Nanobody design against the copper chaperone CopZ

The target is the copper chaperone CopZ from the Terrabacteria group: MTTASTDRTTTTTTATTRTTLRAEGFSCPSCVAKIEKQVGRLAGVEAVTVHFASARIEVDHDETRVSVDDLVAAVAKAGYTARPAAF

The starting nanobody, numbered sequentially rather than by an antibody scheme, is: QGQLVESGGGLVQPGGSLRLSCADAGSNSNYLSMGWYRQAPGKERELVARIMSSGFINYADFVKGRFTISRDNAKSTLYLQMNSLKPEDTAMYYCAKLVRADPYRSLKYWGQGTRVTVSA

Co-folded model of the target and the binder:
Amino acid sequence: MTTASTDRTTTTTTATTRTTLRAEGFSCPSCVAKIEKQVGRLAGVEAVTVHFASARIEVDHDETRVSVDDLVAAVAKAGYTARPAAF
Amino acid sequence: QGQLVESGGGLVQPGGSLRLSCADAGSNSNYLSMGWYRQAPGKERELVARIMSSGFINYADFVKGRFTISRDNAKSTLYLQMNSLKPEDTAMYYCAKLVRADPYRSLKYWGQGTRVTVSA
């Protein structure tokens, strides 16, 4: 992969992990915004991608700061039940 | 595509304003998120604000409505408008972009930073 310059503050040794959750009860676009808000504000979450049609939530996060259980709890606070999915 | 260039830092009095810019010269808008981070001397780097590719925005609690993150898609430039600056905002400010590396992980690219000093 790309070789970084020595004057960059690169955290390439601390790669962000993608976790996929399968959600229940997706019925309208407001689900997307609620989930983005609850999950995206967690410390250690770098990105949230909500796939409305397939009811999947992809979260890029630092596992040492935010666990999968934390993500599930955040989705529950948004009003939706989610569980880890293999893919 | 790892070329992020920050500008707009400088010396400002308490209560003043600055607008930071981050030019993403090495890529199109193919990112998962972009954000501003800061690091004061002797402190750990901390998130200031993040914008998702969807347009959703998160601010750190200390921002308290004082800063606004935005992106100009036409210019591929990320901005941070900083108002009501305080001495504790003194730090090196960094732009970061997260891109997908493979189905299971992402890589974060950093700029070189721009210095902000808030002092009477």

The structures, and the binding outcomes drawn from them, are computed rather than measured.

According to the structural model, Tyr104Asp in the binder's CDR3 leaves binding about the same. Both residues form a backbone-to-backbone hydrogen bond with target Arg18, which probably explains why the side chain matters little. Binder Arg50 loses its bond to the backbone of target Glu46 at no evident cost. The starting design remains the reference, the best design so far and the basis for the next trial.

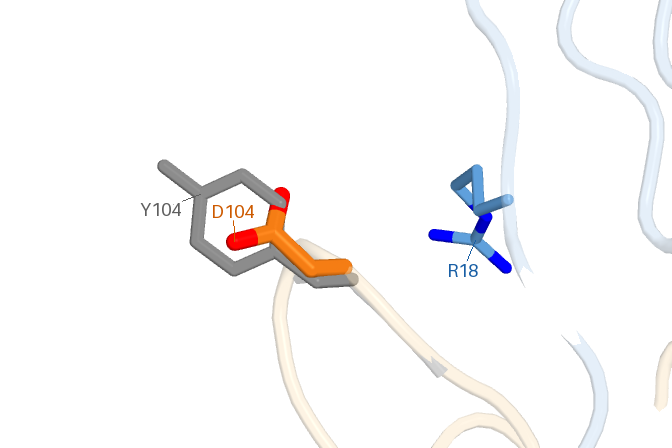
Tyr104Asp beside target Arg18, with the old side chain in gray, the new one in orange and the target residue in blue. Throughout, dashed lines are the polar contacts of just the one model drawn; a bond that most other predictions lack is treated as absent in the text.

Per the predictions, Ser106Asn in CDR3 appears to compromise binding. The serine pairs backbones with target Thr16 and hydrogen-bonds to target Asp60. The variant cannot be placed reliably on the target, so a poorer fit for the larger amide is only an inference.

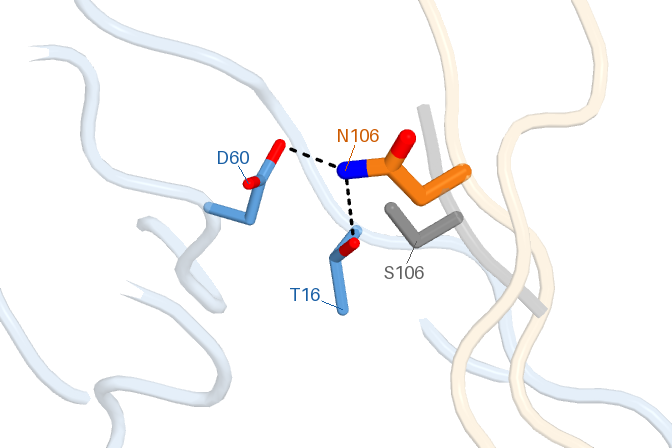
Ser106Asn with target Thr16 and Asp60.

The predicted affinity with Arg105Lys in CDR3 roughly equals that of the reference. Arginine only grazes target Ala15, Thr16 and Arg18, and lysine brushes target Thr13 and Thr16. Exchanging positive side chains at so loose a contact seems to change little, and the arginine stays.

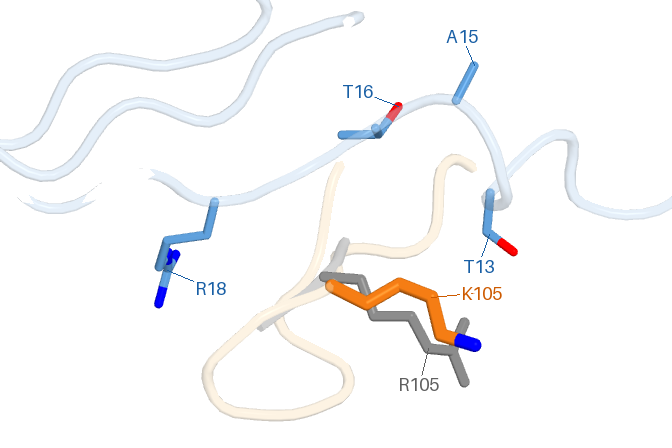
Arg105Lys with target Thr13, Ala15, Thr16 and Arg18.

If Ser106Arg is introduced, the predicted result is a large loss of binding. No dependable complex emerges. Although arginine could in principle pair with target Asp60, both it and asparagine fare worse than serine, suggesting that this spot suits a small hydrogen-bonding residue.

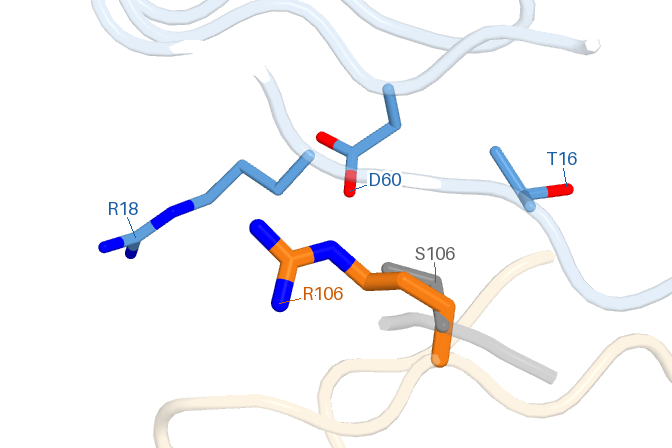
Ser106Arg laid onto the reference pose, with target Thr16, Arg18 and Asp60.

In the structural model, Ser54Tyr in CDR2 decreases binding. The serine hydrogen-bonds to Glu36 on the target's helix, while the variant's placement is uncertain. Tyrosine also has a hydroxyl, but its ring may hold that group too far out to serve the same purpose.

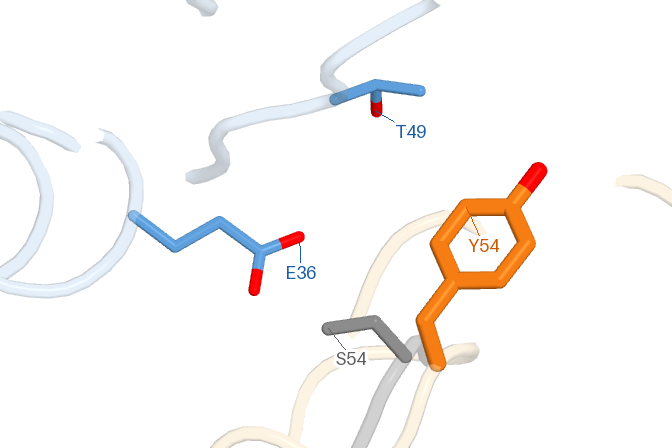
Ser54Tyr with target Glu36 and Thr49.

Per the computation, Asn58Leu in CDR2 appears to boost binding. Asparagine scarcely reaches Gly40 and Arg41 on the target's helix, whereas leucine rests against both. A nonpolar side chain plausibly suits the surface that glycine leaves open and the aliphatic stem of arginine. This variant becomes the reference.

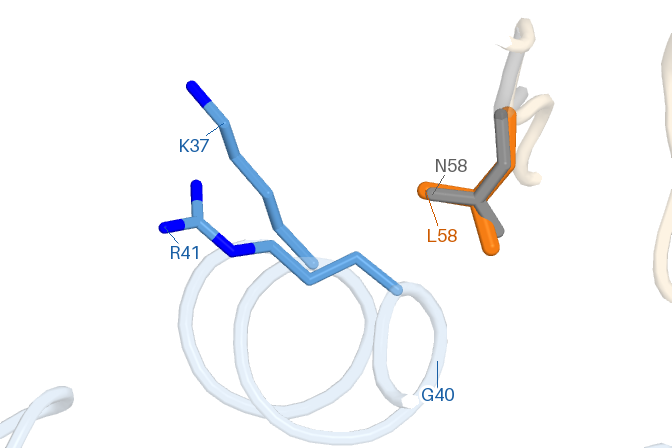
Asn58Leu with target Lys37, Gly40 and Arg41.

The predicted affinity with Ser33Arg in CDR1 trails that of the reference by a wide margin. The serine hydrogen-bonds to the backbone of target Glu46, a close approach that probably leaves no room for arginine. The variant yields no trustworthy pose in which to check this.

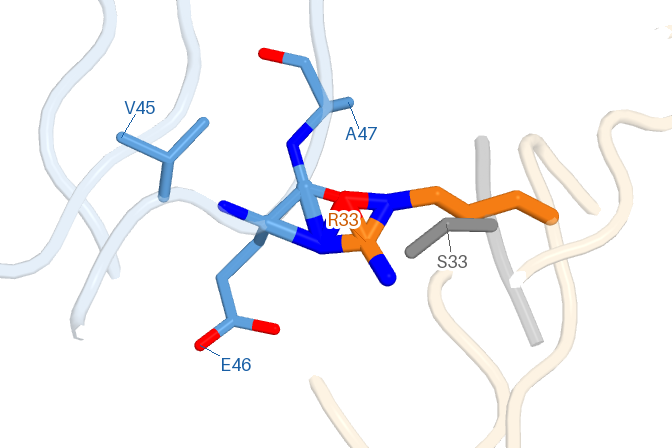
Ser33Arg with target Val45, Glu46 and Ala47.

If Leu98Ile is introduced in CDR3, the expected result is essentially no change in binding. Leucine lies against target Glu46 and Asp60. Isoleucine keeps only the first contact, but binder Ser106 settles against target Asp60, perhaps compensating. The reference keeps its leucine.

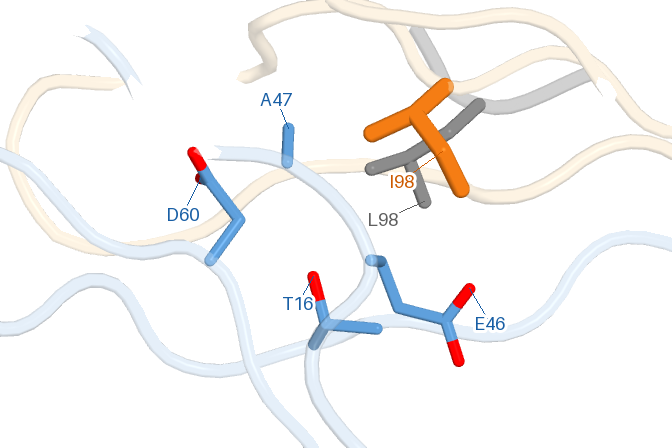
Leu98Ile with target Thr16, Glu46, Ala47 and Asp60.

According to the model, Asp102Ser in CDR3 increases binding. Aspartate has no consistent contact with the target, serine only skims target Arg18, and binder Arg100 loses its salt bridge to target Glu58. These contacts do not explain the gain. The replacement joins Leu58 in the reference.

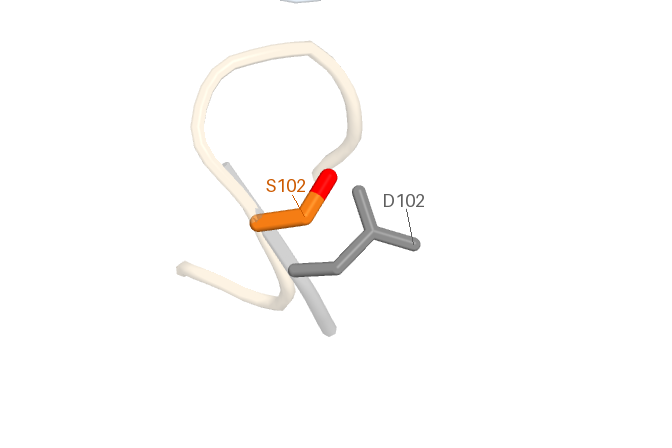
Asp102Ser, with no target residue near enough to be drawn.

Per the predictions, Met52Leu + Arg100Phe appears to strengthen binding. In CDR2, leucine keeps methionine's contact with target Ala47 and adds target Glu36. In CDR3, phenylalanine lies against target Arg18 as arginine does, but without bringing two positive charges together. Binder Phe56 also reaches target Ala33, and binder Arg50 makes a bond to the target Glu46 backbone that the outgoing reference lacks. Better packing and less repulsion are both plausible causes, and the trial cannot separate them. Both replacements are carried forward.

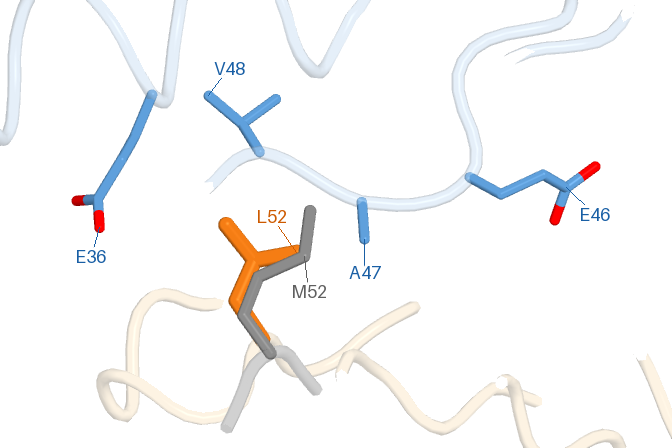
Met52Leu with target Glu36, Glu46, Ala47 and Val48.

The computed affinity with Arg50His in CDR2 falls far below that of the reference. The arginine hydrogen-bonds to the backbones of target Val45 and Glu46, and it lies along that glutamate and forms a salt bridge with it. Histidine, shorter and mostly neutral, is unlikely to reproduce this network, and the variant has no well-defined pose.

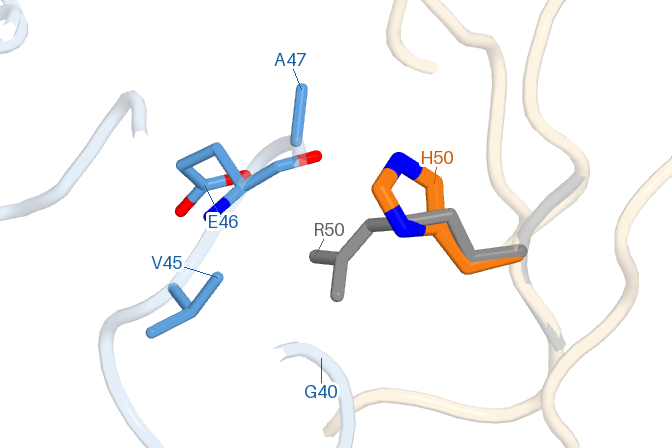
Arg50His laid onto the reference pose, with target Gly40, Val45, Glu46 and Ala47.

If Leu58Asn + Phe100Pro is introduced, the predicted verdict for binding is severe impairment. The packing of binder position 58 against target Gly40, and of position 100 against target Arg18, dwindles to a light touch. Binder Leu52 also loses target Ala47, and binder Phe56 loses target Ala33. Both loops seem to loosen, though this trial alone cannot apportion the loss.

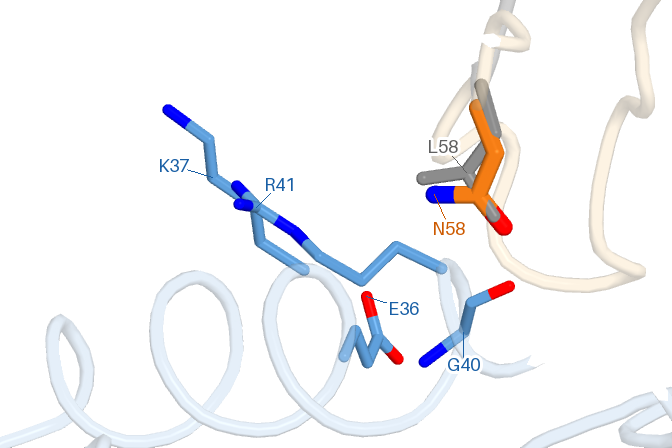
Leu58Asn with target Glu36, Lys37, Gly40 and Arg41.

According to the structural model, Leu58Asn alone decreases binding. Asparagine hydrogen-bonds to the backbone of target Gly40 in place of leucine's packing. Binder Tyr104 picks up target Phe87, while binder Phe56 loses target Ala33. Together with the earlier gain from Asn58Leu, this suggests that nonpolar contact is worth more here than a hydrogen bond.

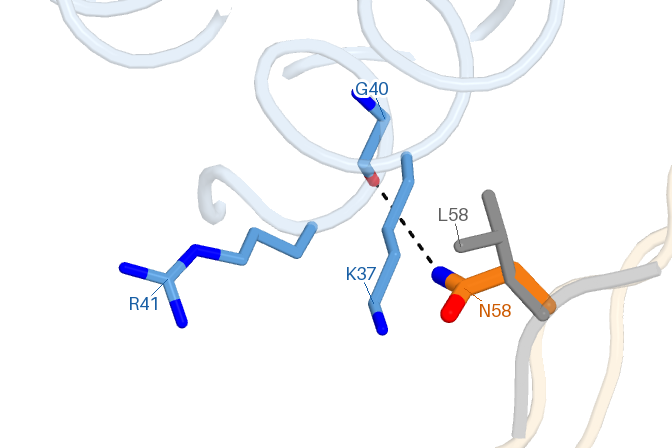
Leu58Asn with target Lys37, Gly40 and Arg41.

Per the computation, Phe100Pro alone appears to compromise binding severely. Proline still sits against target Arg18, but binder Leu52 parts from target Ala47. So modest a change in contacts hardly accounts for the loss, and proline's constrained backbone may distort CDR3. This replacement probably causes much of the damage in the pair with Leu58Asn.

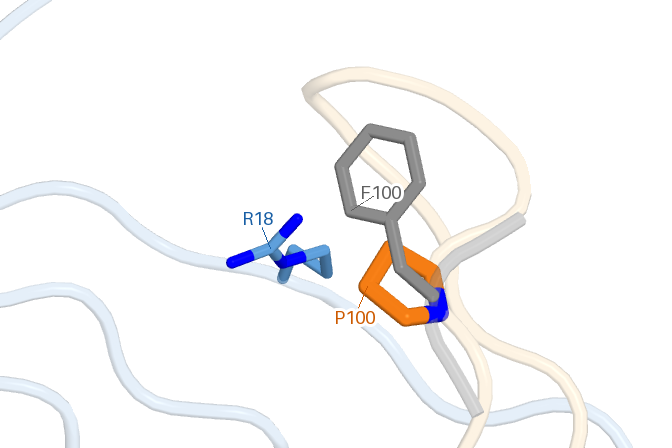
Phe100Pro with target Arg18.

The predicted affinity with Ser33Lys + Lys108Gln lags far behind that of the reference. Both original residues hold target Glu46, Ser33 by a hydrogen bond to its backbone and Lys108, in CDR3, by packing and a salt bridge. Binder Lys108 also rests on target Thr14 and pairs backbones with it. The variant has no reliable placement. Crowding at position 33 would agree with Ser33Arg, but removing the charge at 108 may also contribute.

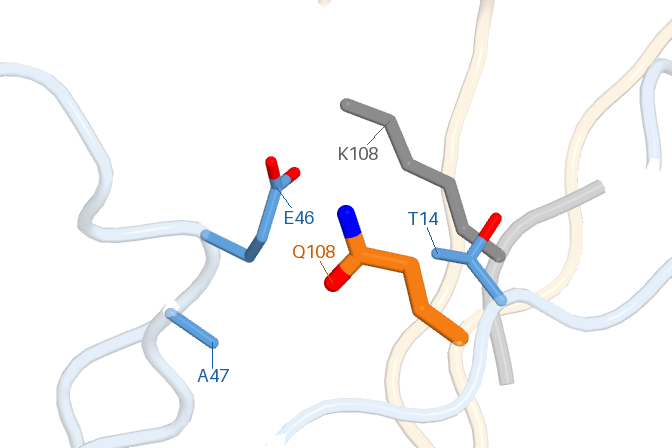
Lys108Gln with target Thr14, Glu46 and Ala47.

If Arg50Met is introduced, binding is expected to drop sharply. No convincing complex is obtained. Methionine is long and flexible but lacks the charge and hydrogen-bond donors that arginine offers target Val45 and Glu46. As with histidine, the missing guanidinium group is the likely cause.

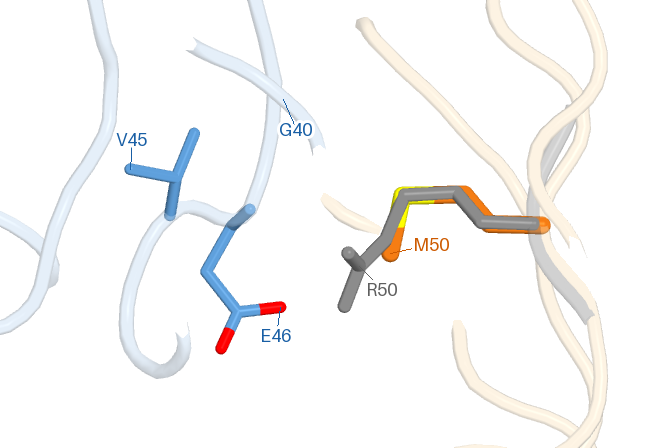
Arg50Met laid onto the reference pose, with target Gly40, Val45 and Glu46.

In the model, Leu52Lys + Lys108Asp greatly decreases binding. The first replacement puts a charge where leucine nestles against target Glu36 and Ala47, and the second turns a salt-bridge partner of target Glu46 into a like charge. Either could be harmful, and the variant's pose is too uncertain to distinguish them.

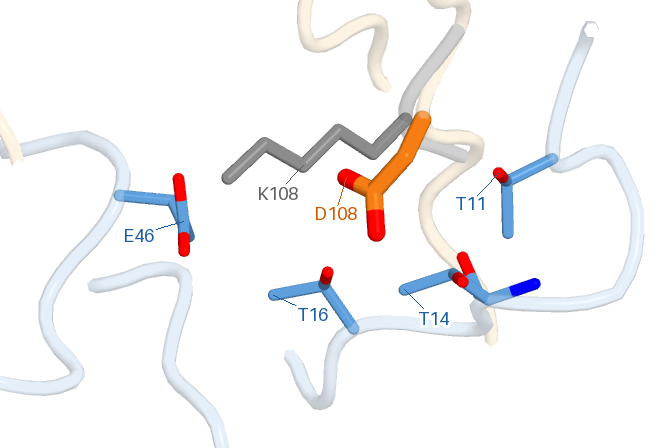
Lys108Asp laid onto the reference pose, with target Thr11, Thr14, Thr16 and Glu46.

Per the predictions, Leu32Asp in CDR1 appears to weaken binding greatly. Leucine makes only glancing contact with target Arg18, Ala47, Thr49 and Asp60. Aspartate gains a salt bridge to target Arg18 but sits close to target Asp60. Meanwhile binder Leu58 gains contact with target Arg41, and binder Phe56 loses target Ala33. Repulsion between the aspartates, and the cost of stripping water from a carboxylate, may outweigh the new bridge.

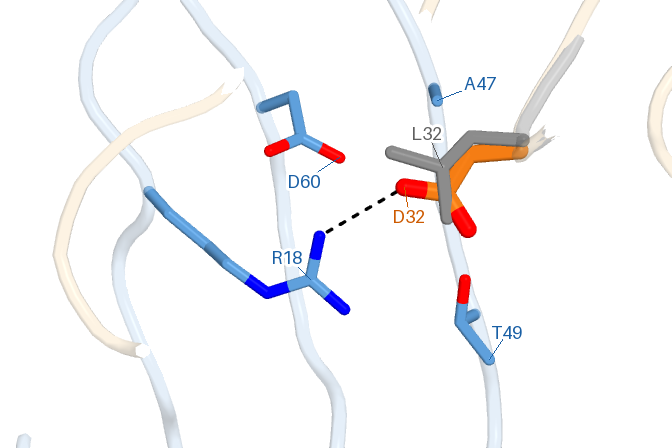
Leu32Asp with target Arg18, Ala47, Thr49 and Asp60.

The modelled affinity with Tyr104Gln + Ser106Asn trails that of the reference. CDR3 seems to slip along the target. The backbone bond to target Arg18 passes from binder position 104 to Pro103, leaving Gln104 just brushing target Thr16. Binder Asn106 pairs backbones with target Thr14 while hydrogen-bonding to target Thr16 and Asp60, binder Arg105 meets target Thr13, and binder Lys108 pairs with target Thr12. Elsewhere, binder Tyr37 and Arg50 each lose a hydrogen bond to target Glu46, and binder Leu52 loses target Ala47. The new contacts apparently do not repay these losses, and the outcome matches that of Ser106Asn alone.

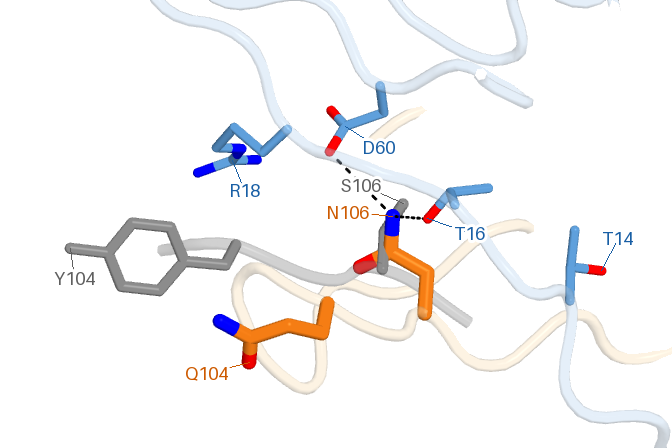
Tyr104Gln + Ser106Asn with target Thr14, Thr16, Arg18 and Asp60.

The best design carries Met52Leu + Asn58Leu + Arg100Phe + Asp102Ser, has a confidently modelled interface and is predicted to bind far better than the start: QGQLVESGGGLVQPGGSLRLSCADAGSNSNYLSMGWYRQAPGKERELVARILSSGFILYADFVKGRFTISRDNAKSTLYLQMNSLKPEDTAMYYCAKLVFASPYRSLKYWGQGTRVTVSA

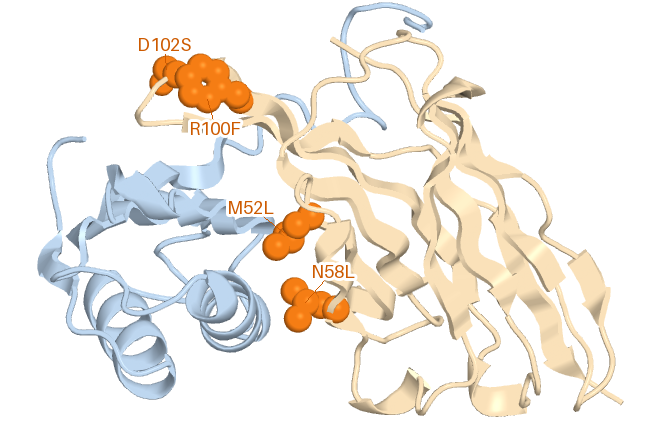
The final complex, with the target in pale blue, the binder in pale orange and the side chains that differ from the start as orange spheres.

The predictions favor a binder that surrounds target Glu46, with arginine at binder position 50 and a small hydrogen-bonding residue, serine, at 33. Binder Tyr37, Lys108 and either leucine or isoleucine at 98 complete that site, though Tyr37 is never varied and Lys108 never alone. Against the target's helix, they favor a small polar Ser54 and nonpolar packing from CDR2, most clearly Leu58, alongside Leu52 and the unvaried Phe56.

In CDR3, the predictions favor preserving the backbone pairing of binder positions 104, 106 and 108 with target Arg18, Thr16 and Thr14. Serine is preferred at 106 and, for unclear reasons, at 102, while 104 and 105 tolerate the single replacements tried. Binder Phe100 offers target Arg18 an uncharged face, although its gain over arginine is seen only together with Leu52. The changes to avoid are larger side chains at binder positions 33, 54 and 106, loss of Arg50, proline at 100, and a negative charge at 32 beside target Asp60.